Biochemist: The target is a bacterial MOSC domain-containing protein.

Target sequence: MNRQQALFGRFSADLPAGKVEWIGVRPARREPMIRITEAEAIASLGLKGDRRMDGSPGSGRQVTFISAEHIDVVAQLLKYSSIDPARLRRNIVISGVNLNALRHQQFRIGDAIFLATAACHPCSRMDEVLGQGGHAAMLGHGGLCAKILRGGSIKVGDEVVCLLDGERLPEG

Starting minibinder: DDEEILKELRKKDDDELEELLEFVLELIPGQRDILKKKGGDEAFIEYFRKIEKYLFAVIEVMEERKQ

Predicted starting complex, target first:
């Protein structure tokens, strides 16, 4: 068990289940995100149809998550009524679960199991995406990067459940 | 229970306690944002209470070590 996973694991034990609100893939660099309602997660690679599939197997950023609640905060900071998730270059929007509590933990969505590896920091181009102040508004709200430990189908509406010690898969 | 939490925390070194403090503090704003939307759901309220309990326990152990 990773040191941080062990240290922080108590805060995940009673974490309420989240919900998948939105899924998107980006087929290639410089292409827009495409909203989909069901995705196939491929262990070690990414979501089928997403450009991350072209990367090195075992990457720490095979799939990215962002909180619906944090998107609302970013929208408020930038004085937008809402933000289309497709603009944020995050694959999966989830609600009802604290992404910081998932850091370094394993979690299940549908048939797939993920390992949260790091916070996703906003890229330098976020001002181009969201307008002036977009990068700053995304700081601390950029989401979560993950590996896929077990592939499977995931769908909008699926629960996001943090896994307990006996449910965890090998990570290496 | 509170006593069991304190026993576990007393086994941590100072660096681990600092890391736990920062981690727990980072959970609070996100949890409040979730509660604004889920505020009638007892599970989310109870989870927030557990975060608060752990925060105070970490602070208590850190204060013990200053004496």
């Amino acid at each position: 068990m990773n040191r941080q996973q062990a240290l922080f694991g108590r805060f995940s034990a009673d974490l309420p289940a989240g919900k998948v609100e939105w899924i998107g893939v980006r087929p290639a660099r410089r292409e827009p995100m495409i909203r989909i309602t069901e995705a196939e997660a491929i262990a070690s690679l990414g979501l089928k149809g997403d450009r991350r599939m072209d990367g090195s197997p075992g990457s720490g950023r095979q799939v990215t998550f962002i909180s619906a609640e944090h998107i609302d905060v970013v929208a408020q900071l930038l004085k937008y009524s809402s933000i289309d998730p497709a603009r944020l270059r995050r694959n999966i929007v989830i609600s009802g679960v604290n992404l910081n509590a998932l850091r370094h933990q394993q979690f299940r969505i549908g048939d797939a199991i993920f390992l949260a590896t790091a916070a996703c920091h906003p890229c330098s181009r976020m001002d181009e995406v969201l307008g002036q102040g977009g990068h700053a508004a995304m700081l601390g709200h950029g989401g979560l990067c993950a590996k896929i430990l077990r592939g499977g189908s995931i769908k909008v509406g699926d629960e996001v459940v943090c896994l307990l010690d006996g449910e965890r898969l090998p990570e290496g | 229970d509170d006593e069991e939490i304190l026993k576990e925390l007393r086994k941590k070194d100072d660096d681990e306690l600092e890391e736990l403090l920062e981690f727990v503090l980072e959970l609070i704003p996100g949890q409040r944002d979730i509660l604004k939307k889920k505020g009638g759901d007892e599970a989310f309220i109870e989870y927030f209470r557990k975060i608060e309990k752990y925060l105070f326990a970490v602070i208590e152990v850190m204060e013990e070590r200053k004496q």

Structural biologist: All the structures and outcomes we discuss are computed, and none is an experimental measurement.

Biochemist: The first round changes the binder from L to K at position 20 and F to Y at position 23. What happens?

Structural biologist: Predicted binding is weaker. Both sit in the binder's second helix, where L20 rests against target L7 and F8, and F23 against target F8, F11 and N100. The variant has no reliable pose, but a charge and a hydroxyl may suit this oily patch poorly.

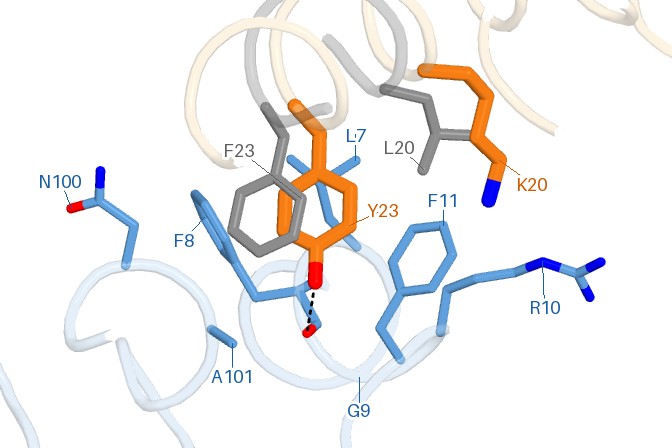
Binder changes L20K and F23Y near target L7, F8, F11 and N100, with old side chains gray, new ones orange and target residues blue. In every panel, a dashed line is a polar contact in that particular model; the text follows the consensus of the predictions, so the two can differ.

Biochemist: What about E to L at position 16 with F to K at position 23?

Structural biologist: That pair underperforms the starting design in silico and cannot be placed with confidence. Binder E16, also in the second helix, originally touches target L7. I suspect lysine is a poor partner for the target's aromatic rings, though either change could be responsible.

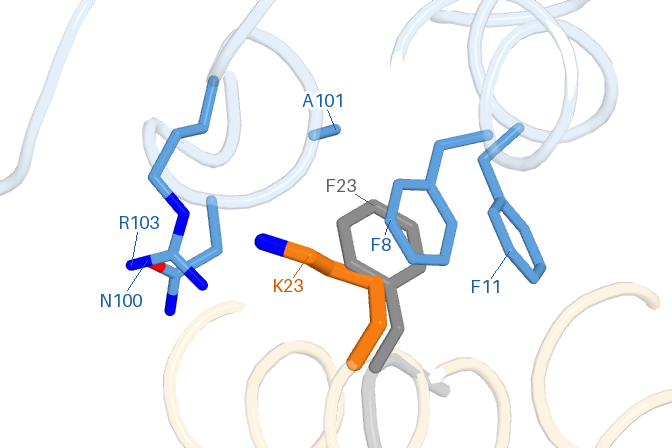
Binder change F23K beside target F8, F11 and N100.

Biochemist: Next come D to S at position 33, I to V at position 34 and Y to W at position 54.

Structural biologist: Together they are predicted to be harmful. In the starting binder, D33 only grazes target E69 and V73, I34 nestles against target E69 and G96 to N98, and Y54, in the third helix, meets target R10 and F11. Without a trustworthy new pose, the cause stays open.

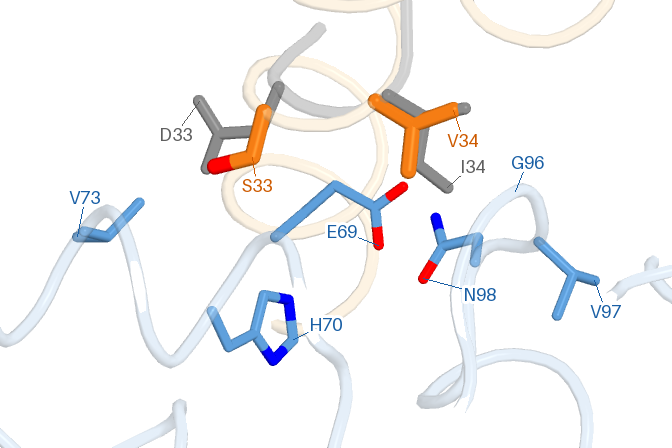
Binder changes I34V and D33S near target E69, V73, G96, V97 and N98.

Biochemist: And E to D at position 16 alone?

Structural biologist: It is predicted to be harmless, with no clear gain. The shorter acid keeps the contact with target L7 and adds a salt bridge to target R3, so an extra charge pair need not improve a design. We keep the starting sequence.

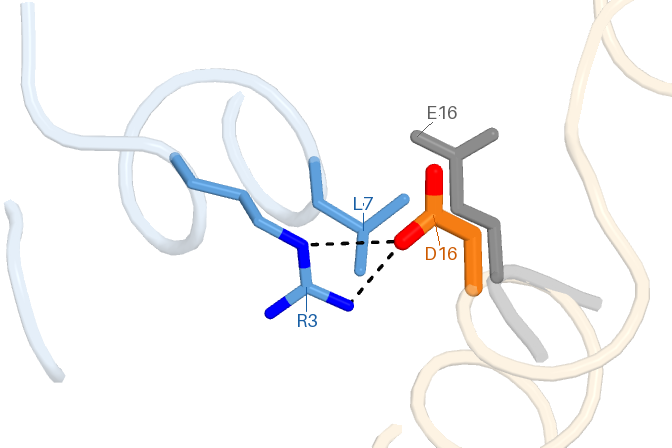
Binder change E16D with target R3 and L7.

Biochemist: How does F to S at position 23 fare with F to Y at position 44?

Structural biologist: Predicted affinity falls, and the pose is uncertain. Serine is probably too small to cover target F8 and F11 as the ring does. But binder F44, in the third helix against target P16 and G96, also gains a hydroxyl, which may contribute.

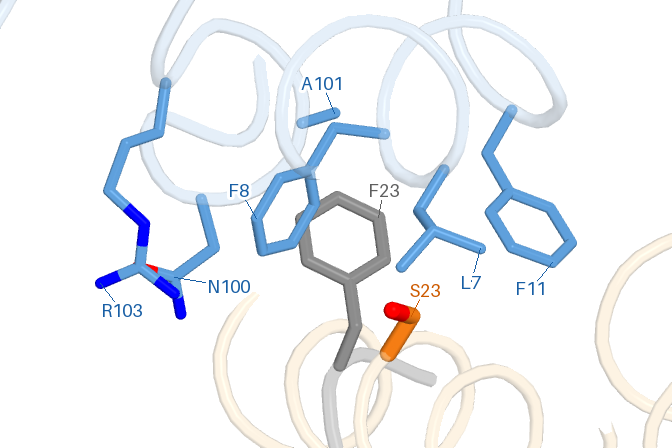
Binder change F23S near target F8, F11 and N100.

Biochemist: Suppose we take I to L at position 5 and F to I at position 23.

Structural biologist: The pair comes out about level in the prediction, though with no dependable pose. Binder I5, in the first helix, merely brushes target R10. Isoleucine may preserve enough hydrophobic bulk to stand in for F23, but that is tentative, and neither change is kept.

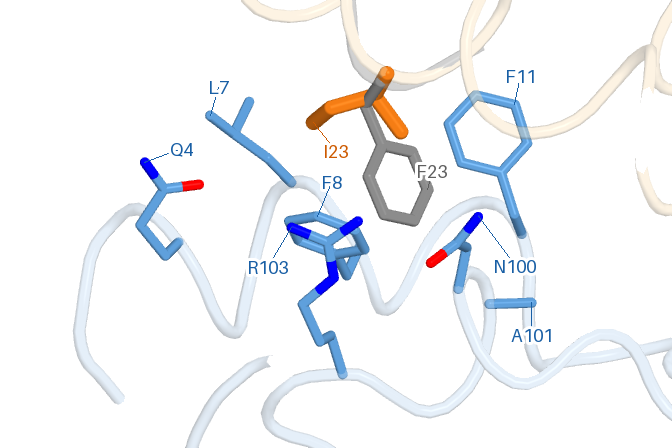
Binder change F23I near target L7, F8 and F11.

Biochemist: Now E to P at position 16, plus L to A at position 27?

Structural biologist: This comes out behind in the prediction, with its placement unresolved. Binder L27 lies against target F11, N100 and A101 and makes a backbone hydrogen bond to target N98. Alanine would cover less of that surface, while proline could disturb the second helix.

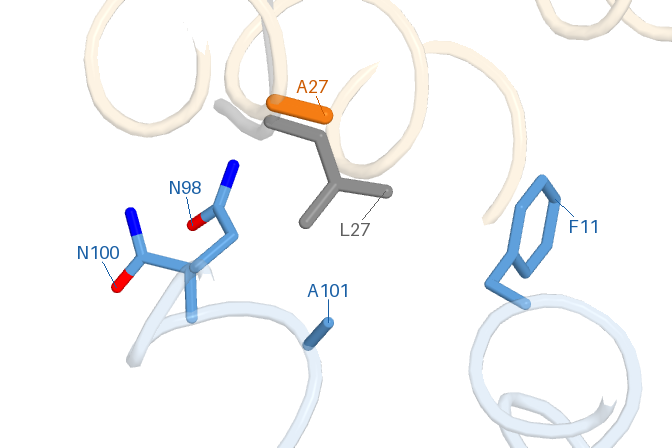
Binder change L27A overlaid on the starting pose, with target F11, N98, N100 and A101.

Biochemist: What follows from E to D at position 8, E to D at position 16 and F to S at position 23?

Structural biologist: Predicted binding is weaker, and no convincing pose emerges. Binder E8, in the first helix, originally forms a salt bridge with target R10. Since D16 is neutral alone, suspicion falls on shortening that acid or losing the F23 ring.

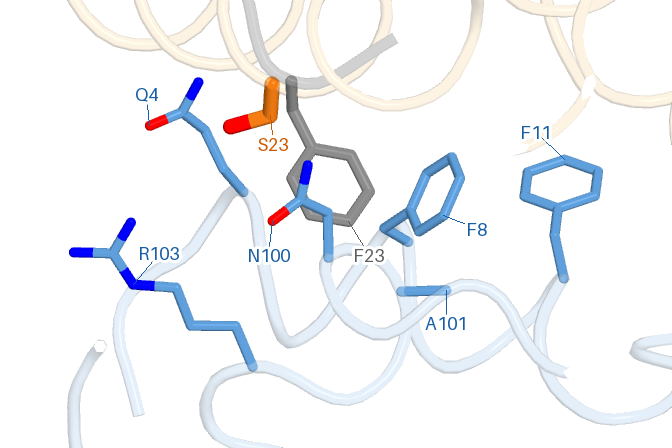
Binder change F23S with target F8, F11, N100 and A101.

Biochemist: What does F to Q at position 44 do by itself?

Structural biologist: It is predicted to be helpful and becomes the current lead. Like the old ring, glutamine leans on target P16, but it also hydrogen-bonds to the backbone of target G96. An amide can satisfy a loop's polar backbone as phenylalanine cannot, which plausibly explains the gain.

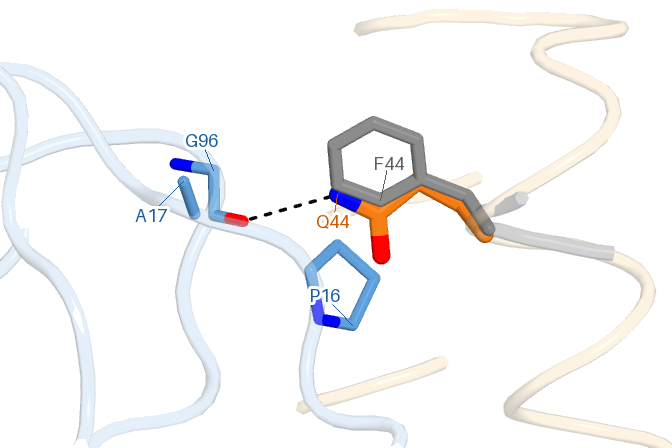
Binder change F44Q beside target P16, A17 and G96.

Biochemist: From that lead, what about E to F at position 16 and Q to L at position 44?

Structural biologist: Predicted affinity falls sharply, and the pose becomes unreliable. Leucine cannot make the side-chain hydrogen bond to target G96, and phenylalanine removes an acid near target R3. Both could matter.

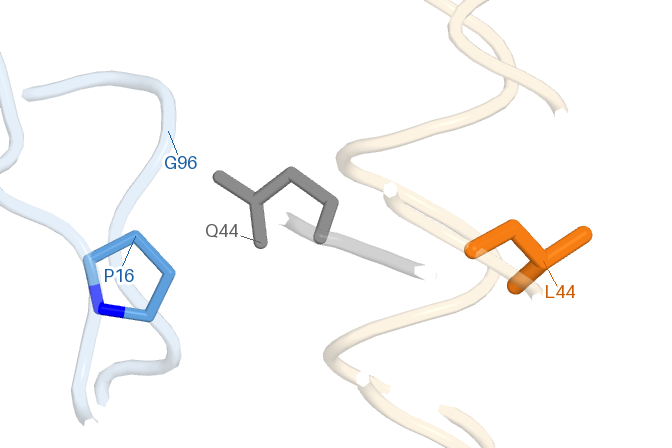
Binder change Q44L overlaid on the lead's pose, with target P16 and G96.

Biochemist: And E to A at position 8 with Q to L at position 44?

Structural biologist: That underperforms the current lead in silico. Binder L44 still touches target P16 but loses the bond to G96, and binder A8 gives up the salt bridge to target R10. A new hydrogen bond from binder K38 to target S95 apparently fails to compensate.

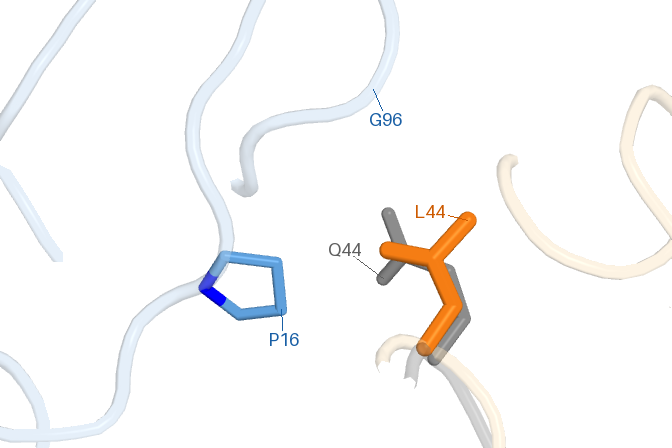
Binder change Q44L next to target P16 and G96.

Biochemist: How about just L to E at position 27?

Structural biologist: It is predicted to be very harmful. There is no credible pose to inspect, but the leucine's place against target F11, N100 and A101 suggests why: burying a carboxylate there would strip away its water without offering an opposite charge.

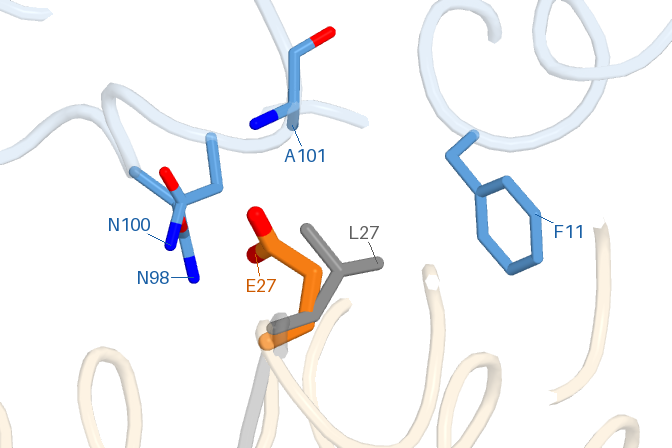
Binder change L27E overlaid on the lead's pose, with target F11, N98, N100 and A101.

Biochemist: And I to Y at position 34, also alone?

Structural biologist: It comes out far behind in the prediction, without a settled pose. In the lead, binder I34 fits between target E69 and the stretch around V97 and N98. I infer that a long, rigid ring is too much for that space.

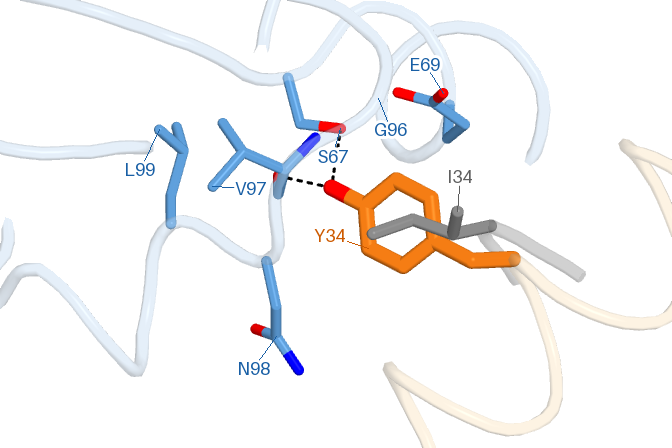
Binder change I34Y among target E69, G96, V97 and N98.

Biochemist: Next is E to D at position 16 together with D to V at position 33.

Structural biologist: Predicted binding is much stronger, so both enter the current lead. Binder D16 again pairs with target R3. Binder D33 hardly reaches target E69, H70 and V73, whereas valine packs against E69. D16 is neutral in the starting design, which points toward V33, perhaps because it removes a negative charge beside an acidic target helix, though it is never tested alone. Elsewhere, binder E19 gains a hydrogen bond to target Q4, and binder K50 loses its salt bridge to target D14.

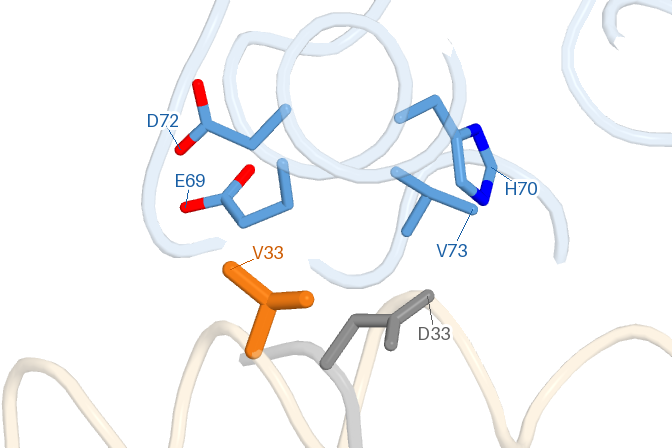
Binder change D33V near target E69, H70, D72 and V73.

Biochemist: What about L to F at position 20, G to L at position 30 and Y to L at position 47?

Structural biologist: The trio outperforms the current lead in silico and replaces it. Binder F20 keeps target L7 and trades F8 for R10 and F11. Where glycine scarcely makes contact, binder L30 reaches target H70, N98 and L99. In the third helix, L47 still touches target F11 but gives up the tyrosine's hydrogen bond to that residue's backbone and its contacts with target D14, L15 and P16. New packing may outweigh those losses, but no single change can take the credit.

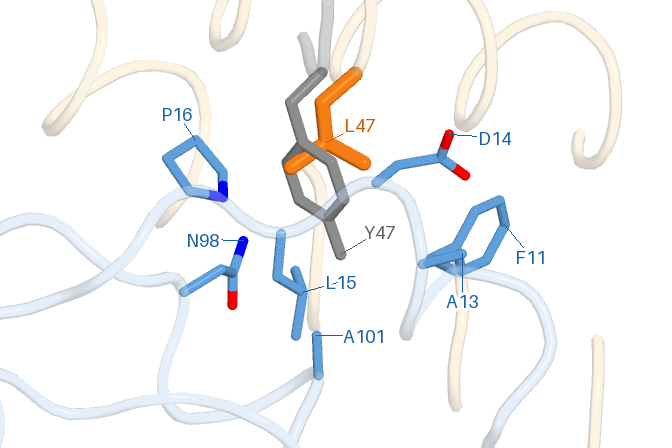
Binder change Y47L near target F11, D14, L15 and P16.

Biochemist: On that design, how do F to D at position 23 and L to M at position 27 fare?

Structural biologist: Predicted affinity drops steeply. Binder M27 retains the leucine's contacts and adds target F8. Binder D23 keeps F8 and gains a salt bridge to target R103, but loses target F11 and A101, while binder E19 loses its bridge to target R3. The lost aromatic packing seems the likelier cause.

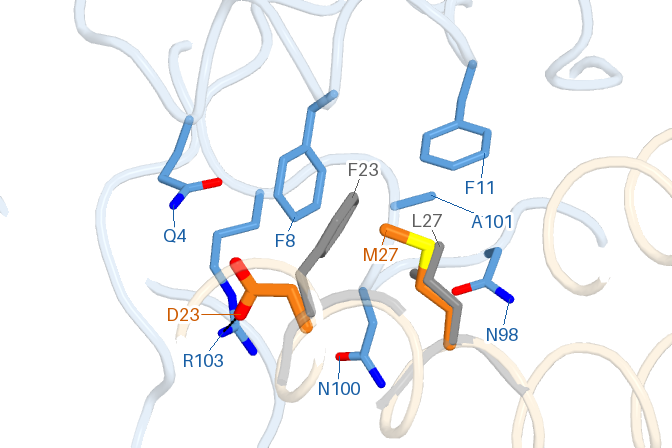
Binder changes L27M and F23D with target F8, F11, A101 and R103.

Biochemist: Then E to D at position 8, F to S at position 23 and E to D at position 26?

Structural biologist: The combination is predicted to be strongly harmful. Both shortened acids keep their salt bridges, binder D8 to target R10 and binder D26 to target R103, although D8 no longer packs against R10. Serine holds only target F8, and binder F20 also slips off target F11. That suggests preserved charge pairs cannot make up for a thinner hydrophobic core.

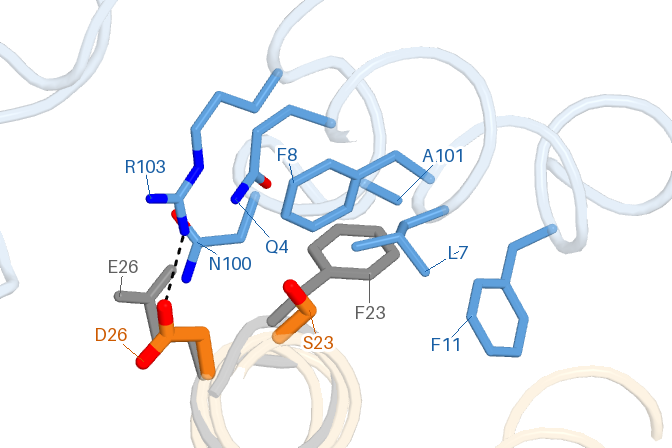
Binder changes F23S and E26D near target F8, F11, N100 and R103.

Biochemist: What happens with L to F at position 27 and I to M at position 51?

Structural biologist: Predicted binding is much weaker. Binder M51, in the third helix, touches target F11 just as isoleucine does. Binder F27 contacts target N98 and A101 but leaves F11 and N100, and binder V24 and L47 lose F11 too. The larger ring may pry the cluster apart, though methionine could share the blame.

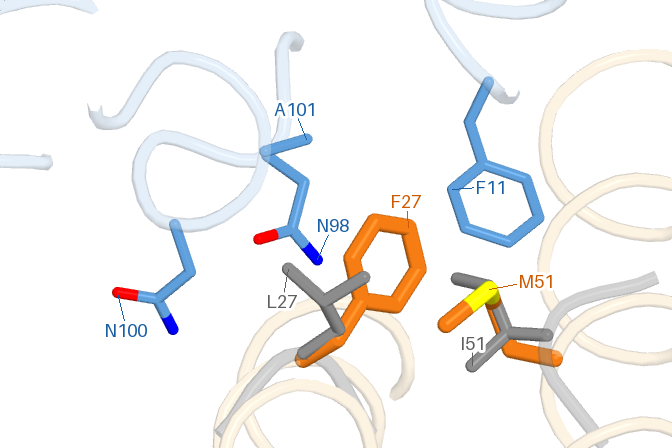
Binder changes L27F and I51M around target F11, N98, N100 and A101.

Biochemist: And F to L at position 23, L to G at position 30 and Y to F at position 54?

Structural biologist: This variant underperforms badly in silico and has no well-defined pose. Glycine removes the side chain that meets target H70, N98 and L99, and may loosen the helix. The other changes trim groups facing target F8, R10 and F11. With isoleucine apparently tolerated at position 23, I would not blame leucine there alone.

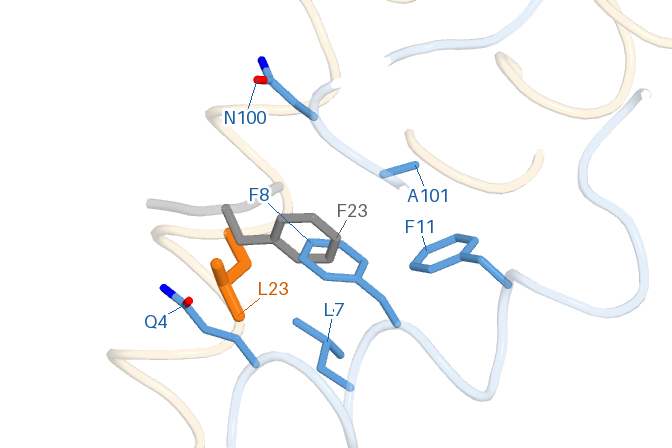
Binder change F23L near target F8, F11 and A101.

Biochemist: Which design is best overall?

Structural biologist: The one carrying D16, F20, L30, V33, Q44 and L47. It comes out far ahead of the start in the prediction, with a confidently modelled interface.

Final sequence: DDEEILKELRKKDDDDLEEFLEFVLELIPLQRVILKKKGGDEAQIELFRKIEKYLFAVIEVMEERKQ

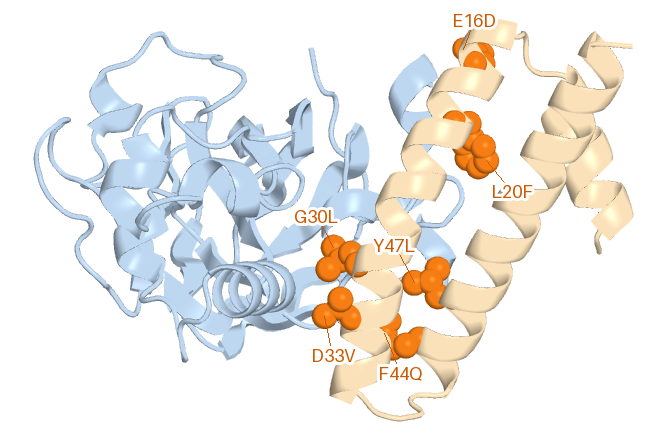
The whole final complex, with the target pale blue, the binder pale orange and side chains that differ from the start as orange spheres.

Biochemist: So what does this target want from a binder?

Structural biologist: The predictions favor hydrophobic cover over target L7, F8 and especially F11, supplied by binder F20, F23, V24, L27, L47, I51 and Y54. Position 23 seems to need nonpolar bulk, and position 27 does best with leucine. Further along the second helix, they favor moderately sized aliphatic residues, L30, V33 and I34, against target E69, H70 and the loop around N98.

Around that core, the preferred design offers polar partners. Binder Q44 bonds to the backbone of target G96, and binder Q31 to target N98. Binder acids meet target arginines, E8 with R10, D16 and E19 with R3, and E26 with R103, while binder K37 and K50 meet target D72 and D14.

The predictions argue most directly against an acid at binder position 27 and a large ring at 34. With less certainty, because the changes come in combinations, they discourage small or polar residues at 23, a ring at 27, an acid at 33 and leucine in place of Q44. Above all, they favor keeping the packing around target F11 rather than trading it for another salt bridge.